Biochemist: Let's begin with the surface this nanobody covers. The target is a DUF5655 domain-containing protein from Unclassified Archaea, and the site combines helix, strand and loop, with greasy side chains set among many lysines. Here are the two chains we start from.

Target: MWKCPKCRREFLKTKQTHSCNVYPLENHFKNKEYAEKIFKKLVQKIKAFGKVKIDSVQCCIHLVDKSTFAAVWPQKTGLKMDFRLNYDMNNPRIMKKIKMSKNAYLYYLEISTENDIDKELLKWIKESRQRNA

Starting nanobody: QVQLQESGGGSVQAGGSLRLSCVASGSISIILLDDWYRQAPGKQRELVAGIIYGYLTFYGDFVKGRFTISRDNAKNTVYLQMDSLKPEDTAVYYCAAMALSPGRPAKDYWGHGTQVTVSS

Predicted complex (target, then binder):
């Protein structure tokens, strides 16, 4: 685990590229009020599992425990989101899958309604959090 | 170091109201997240409400519009306005914050808790 000497944020990788400045969270939701509503529900559900830090950076919103376990991009129609698992899987909800290494896969999906924040999605997010803890 | 101190707890009859306050003090650059949690005897601690970046609020499902979280940035104080209280709201209420201090990583800090008791 590496701490940035400027902002003191913690990362898994030494000298990981990032923005040291806190990016205003409301800027991510400007003209995206629907996405804001969904994000409120997502955070509520995820925090039921335990502590979660919200790190708003220029590109996106990171969900963090000891390290980033998910990233969120607000859209006009909802949220684009990624998470990481240590296994290969296929699921019709997955828009994109990237093999990062032998035991690391990055998955992207969209959350279009609050009902998309279901037990299946929460299970994947919880697994991602546990692997990056 | 950052210290969190809750106040405003006490006893109230069902249907009544209380306003909890949590003051953050110490070496604080910025508070990124403020949460209220509660824990009743023999129960798991559960999220009541949170406010992210002083902007985006969210609530536990059991709140059902009865509680309101807010923040005074100038005073580093977060509030929980609790209305239409029920006996099942009886618990110790804790504030928590994620804060940046000069020369230190962002950390989670917890208050010591304040008792809320709602009589039927």

What holds them together?

Structural biologist: First, a caution: the structures and the effects on binding are both computed, judged from a model's view of the interface, and nothing here was measured. Whether any of these designs really binds is unknown.

In the starting model, the second CDR does much of the work. The binder's I52 sits against the target's L25, V43 and I54. Its Y53 lies on V22, L25 and S56 and hydrogen-bonds to the backbone of S56. Y55 and L56 reach the helices around L25 and E36, and F58 covers V43, Q44 and K47. Around that greasy center are charge pairs: the binder's D35 with the target's K47, and its D61 with K41. The third CDR adds M98 on K53 and P105 on R8.

Biochemist: Take the third CDR first. What does M98->D do?

Structural biologist: This mutant outperforms the parent sequence in silico, so D98 is carried forward. M98 rests on the target's K53, and D98 stays against that same lysine. The likely reason is charge: an acid should suit a lysine-rich patch better than a neutral methionine. There are small gains elsewhere too, with the binder's L47 now touching Q44 and its D108 touching K51.

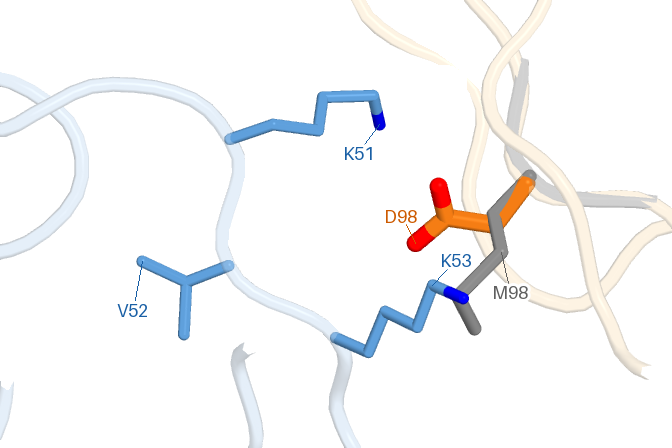
M98->D beside the target's K51, V52 and K53, with the old side chain gray, the new one orange and the target's residues blue. Dashes in these pictures mark polar contacts in a single prediction; the text follows the consensus of the predictions, so the two can differ.

Biochemist: Next is a double mutant in the second CDR, Y55->Q with L56->M.

Structural biologist: It underperforms the parent sequence in silico, and neither change is kept. Y55 packs on the target's L25 and E26 and hydrogen-bonds to E36. Q55 keeps only a hydrogen bond, now to E26. M56 holds all of L56's contacts, with L25, E36, F39 and K40, and adds F29. The whole pose shifts, though, and the binder's I52 loses V43. Losing the aromatic ring at 55 may be part of the problem, but the two changes came together, so the blame can't be divided.

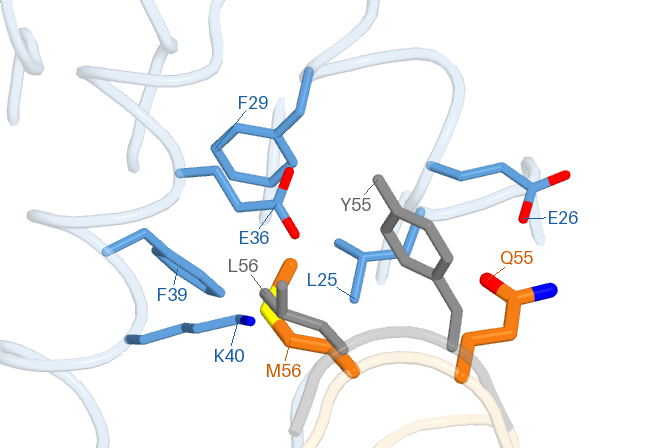
Y55->Q and L56->M near the target's L25, E26, F29, E36, F39 and K40.

Biochemist: Another pair: I30->S in the first CDR and Y55->R in the second. Arginine would at least find acids nearby.

Structural biologist: The mutant falls far below the parent sequence in silico, which stays as it was. I30 has no lasting contact with the target to lose, whereas Y55 has its packing on L25 and E26 and its hydrogen bond to E36. The model finds no binding arrangement it trusts for the mutant, so there are no new contacts to read. Perhaps a charged, flexible chain can't replace a tyrosine that both packs and hydrogen-bonds, even with E26 and E36 close by. Still, I30->S could have contributed.

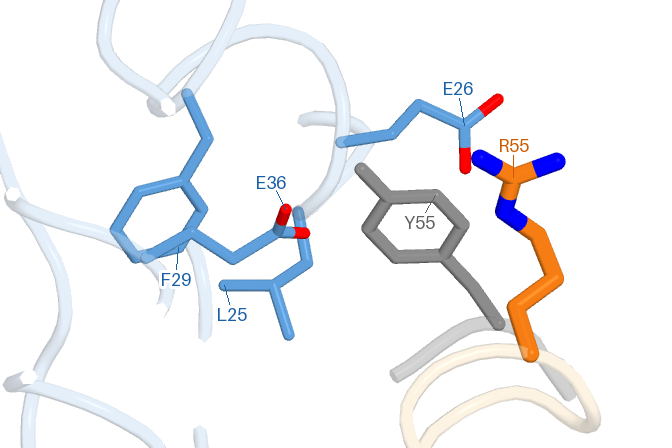
Y55->R, from the double mutant with I30->S, near the target's L25, E26, F29 and E36.

Biochemist: Now a single change, Y53->F, which removes just one hydroxyl.

Structural biologist: In silico it underperforms by a wide margin, and Y53 stays. In the parent sequence, Y53 packs on the target's V22, L25 and S56 and hydrogen-bonds to the backbone of I54 and S56. Phenylalanine could still pack, but its side chain cannot hydrogen-bond. That is the probable cost, although the mutant has no reliable pose in which to check it.

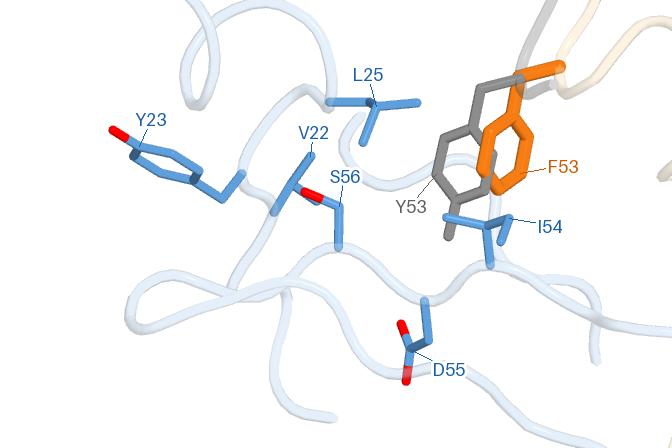
Y53->F near the target's V22, Y23, L25, I54, D55 and S56.

Biochemist: Back to position 55, this time with Y55->H alone.

Structural biologist: The parent sequence comes out ahead in silico, so the histidine is dropped. Y55 touches L25 and E26 and hydrogen-bonds to E36, while H55 holds no lasting contact with the target at all. The pose moves, and the binder's L56 comes away from L25. R104 and A106 pick up backbone hydrogen bonds, to the target's K53 and D65, but they evidently don't make up the difference. Histidine is smaller than tyrosine and lacks its phenol, which may be why it fails to hold this spot.

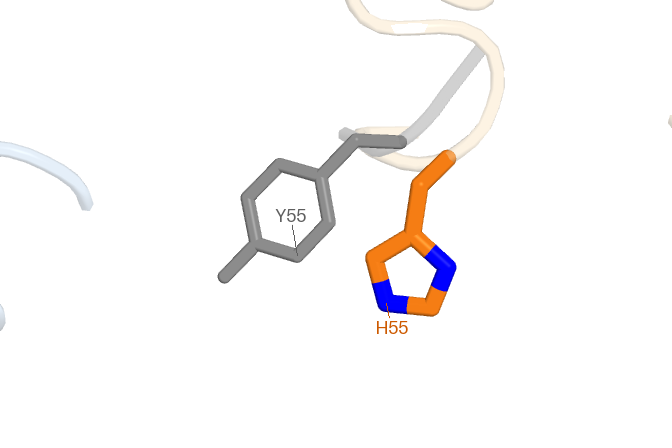
Y55->H, with the old binder laid onto the new pose; no target residue is close enough to be drawn.

Biochemist: What about S27->D with I30->V, both in the first CDR?

Structural biologist: There is essentially no difference from the parent sequence in silico, and the pair isn't carried forward. Neither original residue has a steady contact with the target. D27 doesn't gain one, and V30 only grazes V22. Elsewhere, the binder's Y55 now packs on E36 and its D108 forms a salt bridge with K53, yet the prediction hardly moves. Side chains this far from the main contacts probably have little influence.

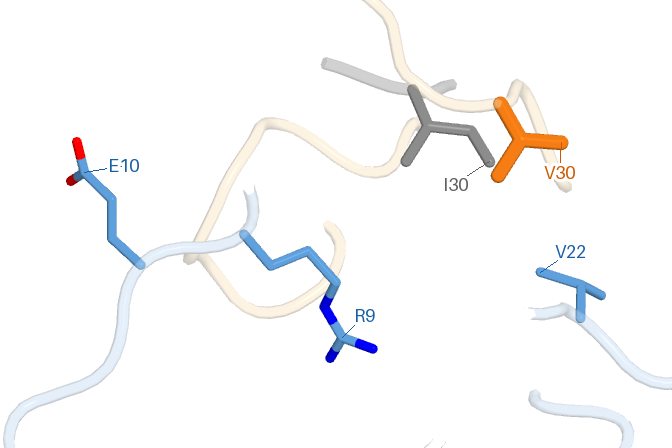
I30->V, from the double mutant with S27->D, near the target's R9, E10 and V22.

Biochemist: Then I52->D, together with A97->S in the third CDR.

Structural biologist: This one underperforms badly in silico, and the parent sequence stands. I52 is buried against the target's L25, V43 and I54, while A97 makes only a slight contact with K51. With both changes in place, the model gives no dependable pose. An aspartate among three greasy residues pays a price for burying its charge, which makes I52->D the likelier culprit, but the pair was never separated.

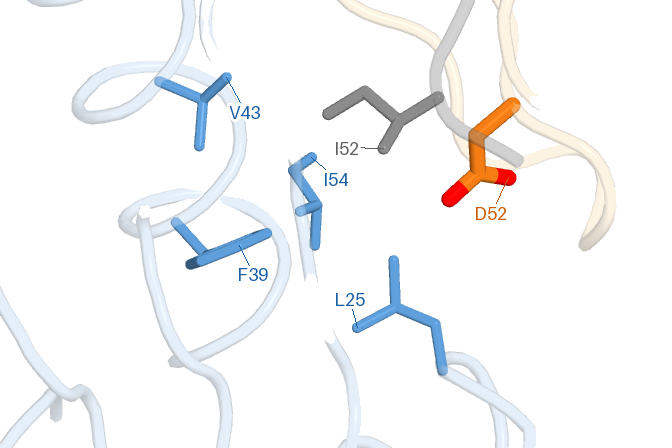
I52->D, from the double mutant with A97->S, near the target's L25, F39, V43 and I54.

Biochemist: Position 53 again, now Y53->D.

Structural biologist: It underperforms in silico, though not as severely as Y53->F, and the tyrosine stays. D53 hydrogen-bonds to the backbone of the target's L25 and packs on that residue. Gone are the packing on V22 and S56 and the hydrogen bonds to the backbone of I54 and S56. Both replacements lack what tyrosine offers here, a large ring and a hydroxyl on one side chain. The contacts don't explain why phenylalanine fares worse than aspartate.

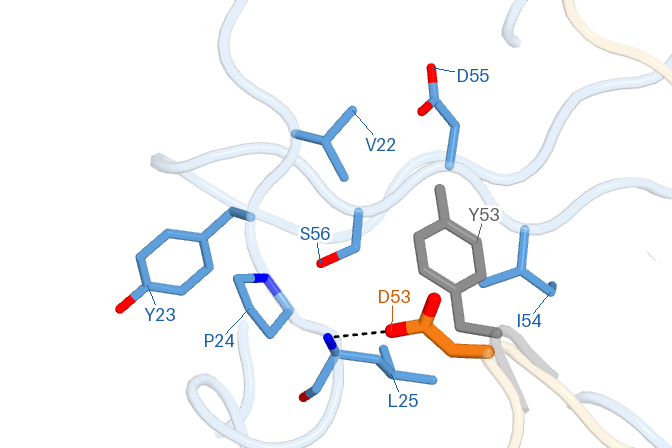
Y53->D near the target's V22, Y23, P24, L25, I54, D55 and S56.

Biochemist: In the first CDR, how does D35->L do?

Structural biologist: Far worse than the parent sequence in silico, so D35 is retained. It forms a salt bridge with the target's K47, and leucine has no charge with which to do that. An unpaired lysine facing a greasy side chain is a reasonable explanation for the drop, but the mutant's pose isn't trustworthy enough to show it.

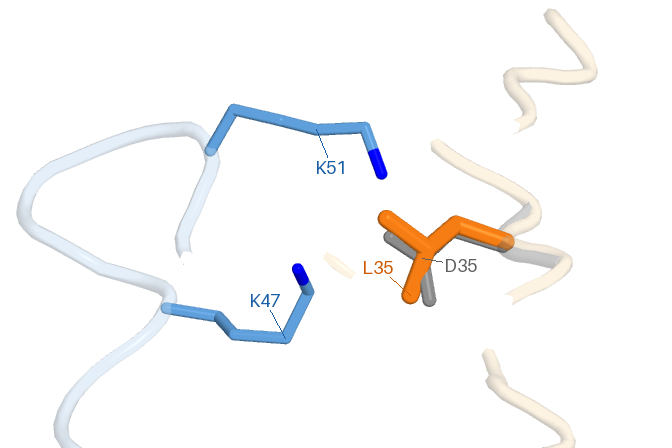
D35->L, laid onto the earlier design's pose, near the target's K47 and K51.

Biochemist: And Y55->N?

Structural biologist: Another large drop in silico, and Y55 remains. Asparagine is polar, but much smaller than tyrosine and without a ring. It probably can't both cover L25 and E26 and reach E36 as Y55 does. Once more, the model offers no pose to confirm that.

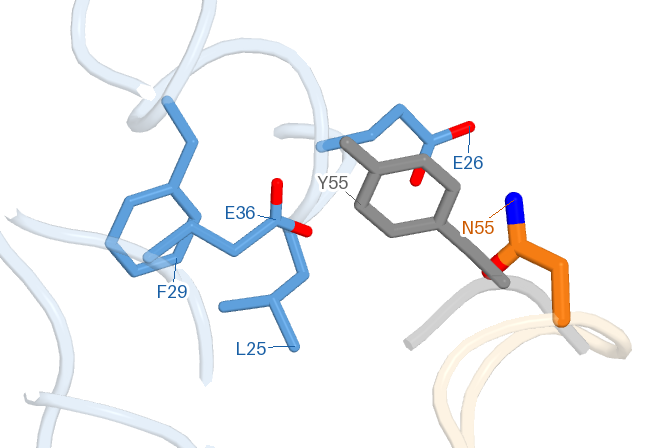
Y55->N near the target's L25, E26, F29 and E36.

Biochemist: Histidine returns at 55 in a double mutant, L33->F with Y55->H.

Structural biologist: The pair underperforms the parent sequence heavily in silico and is set aside. L33 only brushes the target's K47 and V52, while Y55 has the contacts we've already described. Y55->H alone was a more moderate loss, so the larger phenylalanine at 33 certainly doesn't rescue it and may add harm. Without a credible pose, the contacts can't say how.

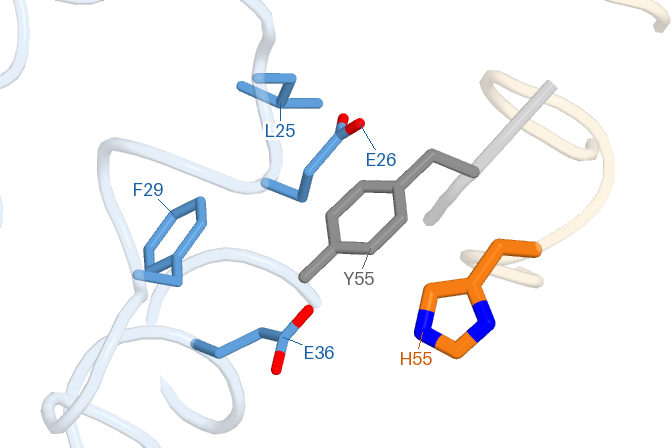
Y55->H, from the double mutant with L33->F, near the target's L25, E26, F29 and E36.

Biochemist: Over to the third CDR, with A106->L.

Structural biologist: It outperforms the parent sequence by a wide margin in silico, and L106 joins D98 in the new parent. A106 offers only a backbone hydrogen bond to the target's K53. L106 packs its side chain on that lysine instead, and its greater greasy surface, set against the lysine's long carbon chain, is a plausible source of the gain. Nearby, the binder's Y53 now packs on I54, G103 makes a backbone hydrogen bond to R8, and D108 forms a salt bridge with K53. L56 gives up its contact with L25.

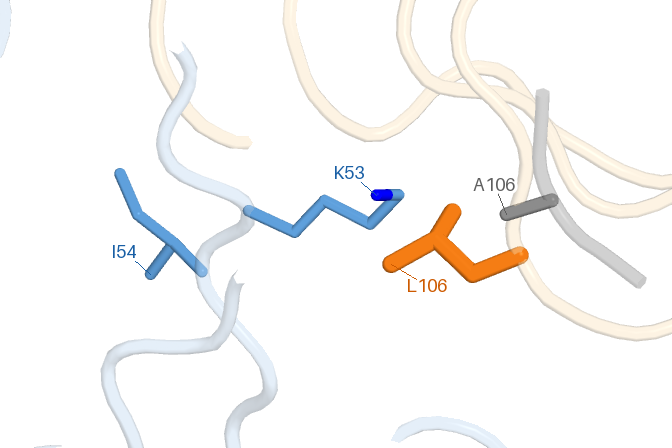
A106->L near the target's K53 and I54.

Biochemist: Right next to it, P105->R.

Structural biologist: That underperforms strongly in silico, so P105 stays. The proline packs on the target's R8. The arginine leaves it and just grazes K3, and both of those target residues are positive, so like charges probably repel. The binder also loses a hydrogen bond from Y37 to K47 and the one from the backbone of G103 to R8.

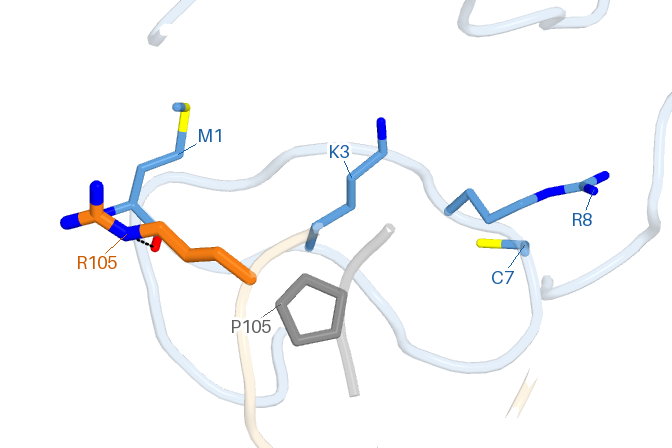
P105->R near the target's M1, K3, C7 and R8.

Biochemist: In the second CDR, F58->V.

Structural biologist: The mutant outperforms its parent sequence in silico, and V58 is kept. On its own contacts that looks odd: F58 packs on the target's K40, V43, Q44 and K47, and V58 keeps only K40 and Q44. The binder's P105 and G103 also let go of R8. In return, L33 now packs on K53 and I54, and Y37 trades its hydrogen bond to K47 for one to the backbone of K51. A smaller side chain may let the binder settle closer around the strand, but that is a tentative reading.

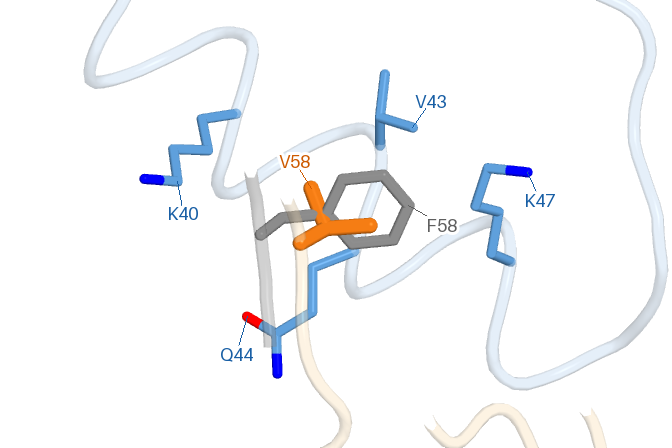
F58->V near the target's K40, V43, Q44 and K47.

Biochemist: With L33 now in contact, what of L33->M together with G103->S?

Structural biologist: The pair outperforms the parent sequence in silico, and both changes are carried forward. M33 packs on K53 and I54, just as L33 does. G103 has only a faint contact with the target's E10, and S103 has no steady one. The contacts therefore don't explain the gain, and neither change can claim it alone.

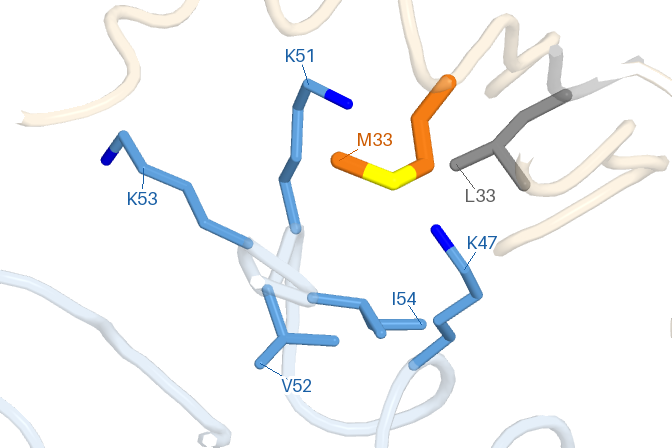
L33->M, from the double mutant with G103->S, near the target's K47, K51, V52, K53 and I54.

Biochemist: And L56->W?

Structural biologist: It underperforms in silico, despite making more contacts of its own, and L56 stays. Leucine packs on the target's E36, F39 and K40. Tryptophan keeps those, adds L25 and F29, and hydrogen-bonds to E36. But the binder's I52 loses V43 and K47, and its Y55 loses L25. The bulkier ring probably crowds its neighbors out of better positions.

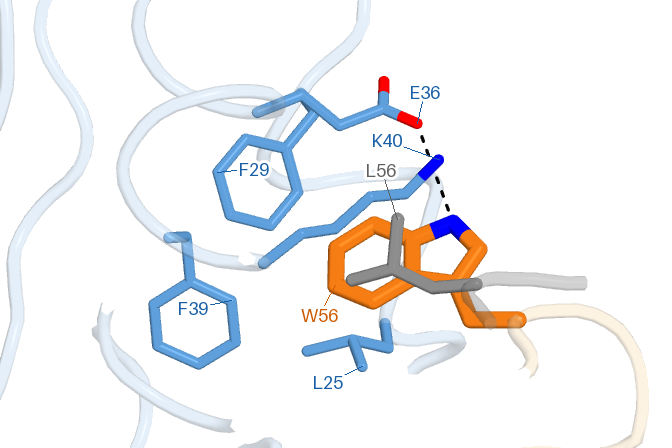
L56->W near the target's L25, F29, E36, F39 and K40.

Biochemist: So which sequence comes out on top?

Structural biologist: The one carrying L33->M, F58->V, M98->D, G103->S and A106->L. It is predicted to be far better than the starting design, with a confidently modeled interface.

Final nanobody: QVQLQESGGGSVQAGGSLRLSCVASGSISIILMDDWYRQAPGKQRELVAGIIYGYLTVYGDFVKGRFTISRDNAKNTVYLQMDSLKPEDTAVYYCAADALSPSRPLKDYWGHGTQVTVSS

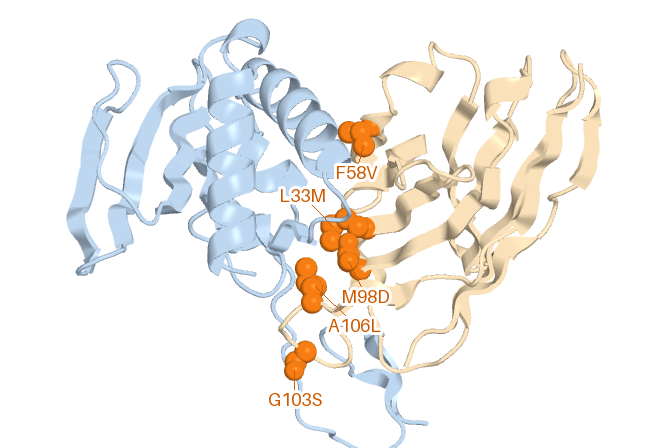
The whole final complex, with the target pale blue, the binder pale orange and the side chains that differ from the start shown as orange spheres.

Biochemist: What, then, does this target want from a binder?

Structural biologist: The predictions favor a greasy and aromatic center in the second CDR, ringed by acids. At 53 they favor tyrosine, since both phenylalanine and aspartate lose ground. Tyrosine is also favored at 55: histidine and asparagine each fail alone, and glutamine and arginine fail in pairs. I52 fills the greasy pocket formed by the target's L25, V43 and I54, and a charge there looks unwise, though aspartate was tried only alongside A97->S. At 56, leucine is preferred to tryptophan, and at 58, valine to phenylalanine, so more bulk isn't automatically better.

Biochemist: And the lysines?

Structural biologist: They call for acids. D35 pairs with K47 and K51 in the final model, and D98 pairs with K51. D61 and D108 also pair with lysines, K45 and K53, but neither was varied. Leucine at 106 shows that a greasy side chain can also use a lysine, by lying along K53. What to avoid is added positive charge near R8 and K3, as P105->R suggests. Methionine at 33 is compatible with the best prediction, but its own share of the credit remains open. All of this is a guide to what the model prefers, and only an experiment can show whether the protein agrees.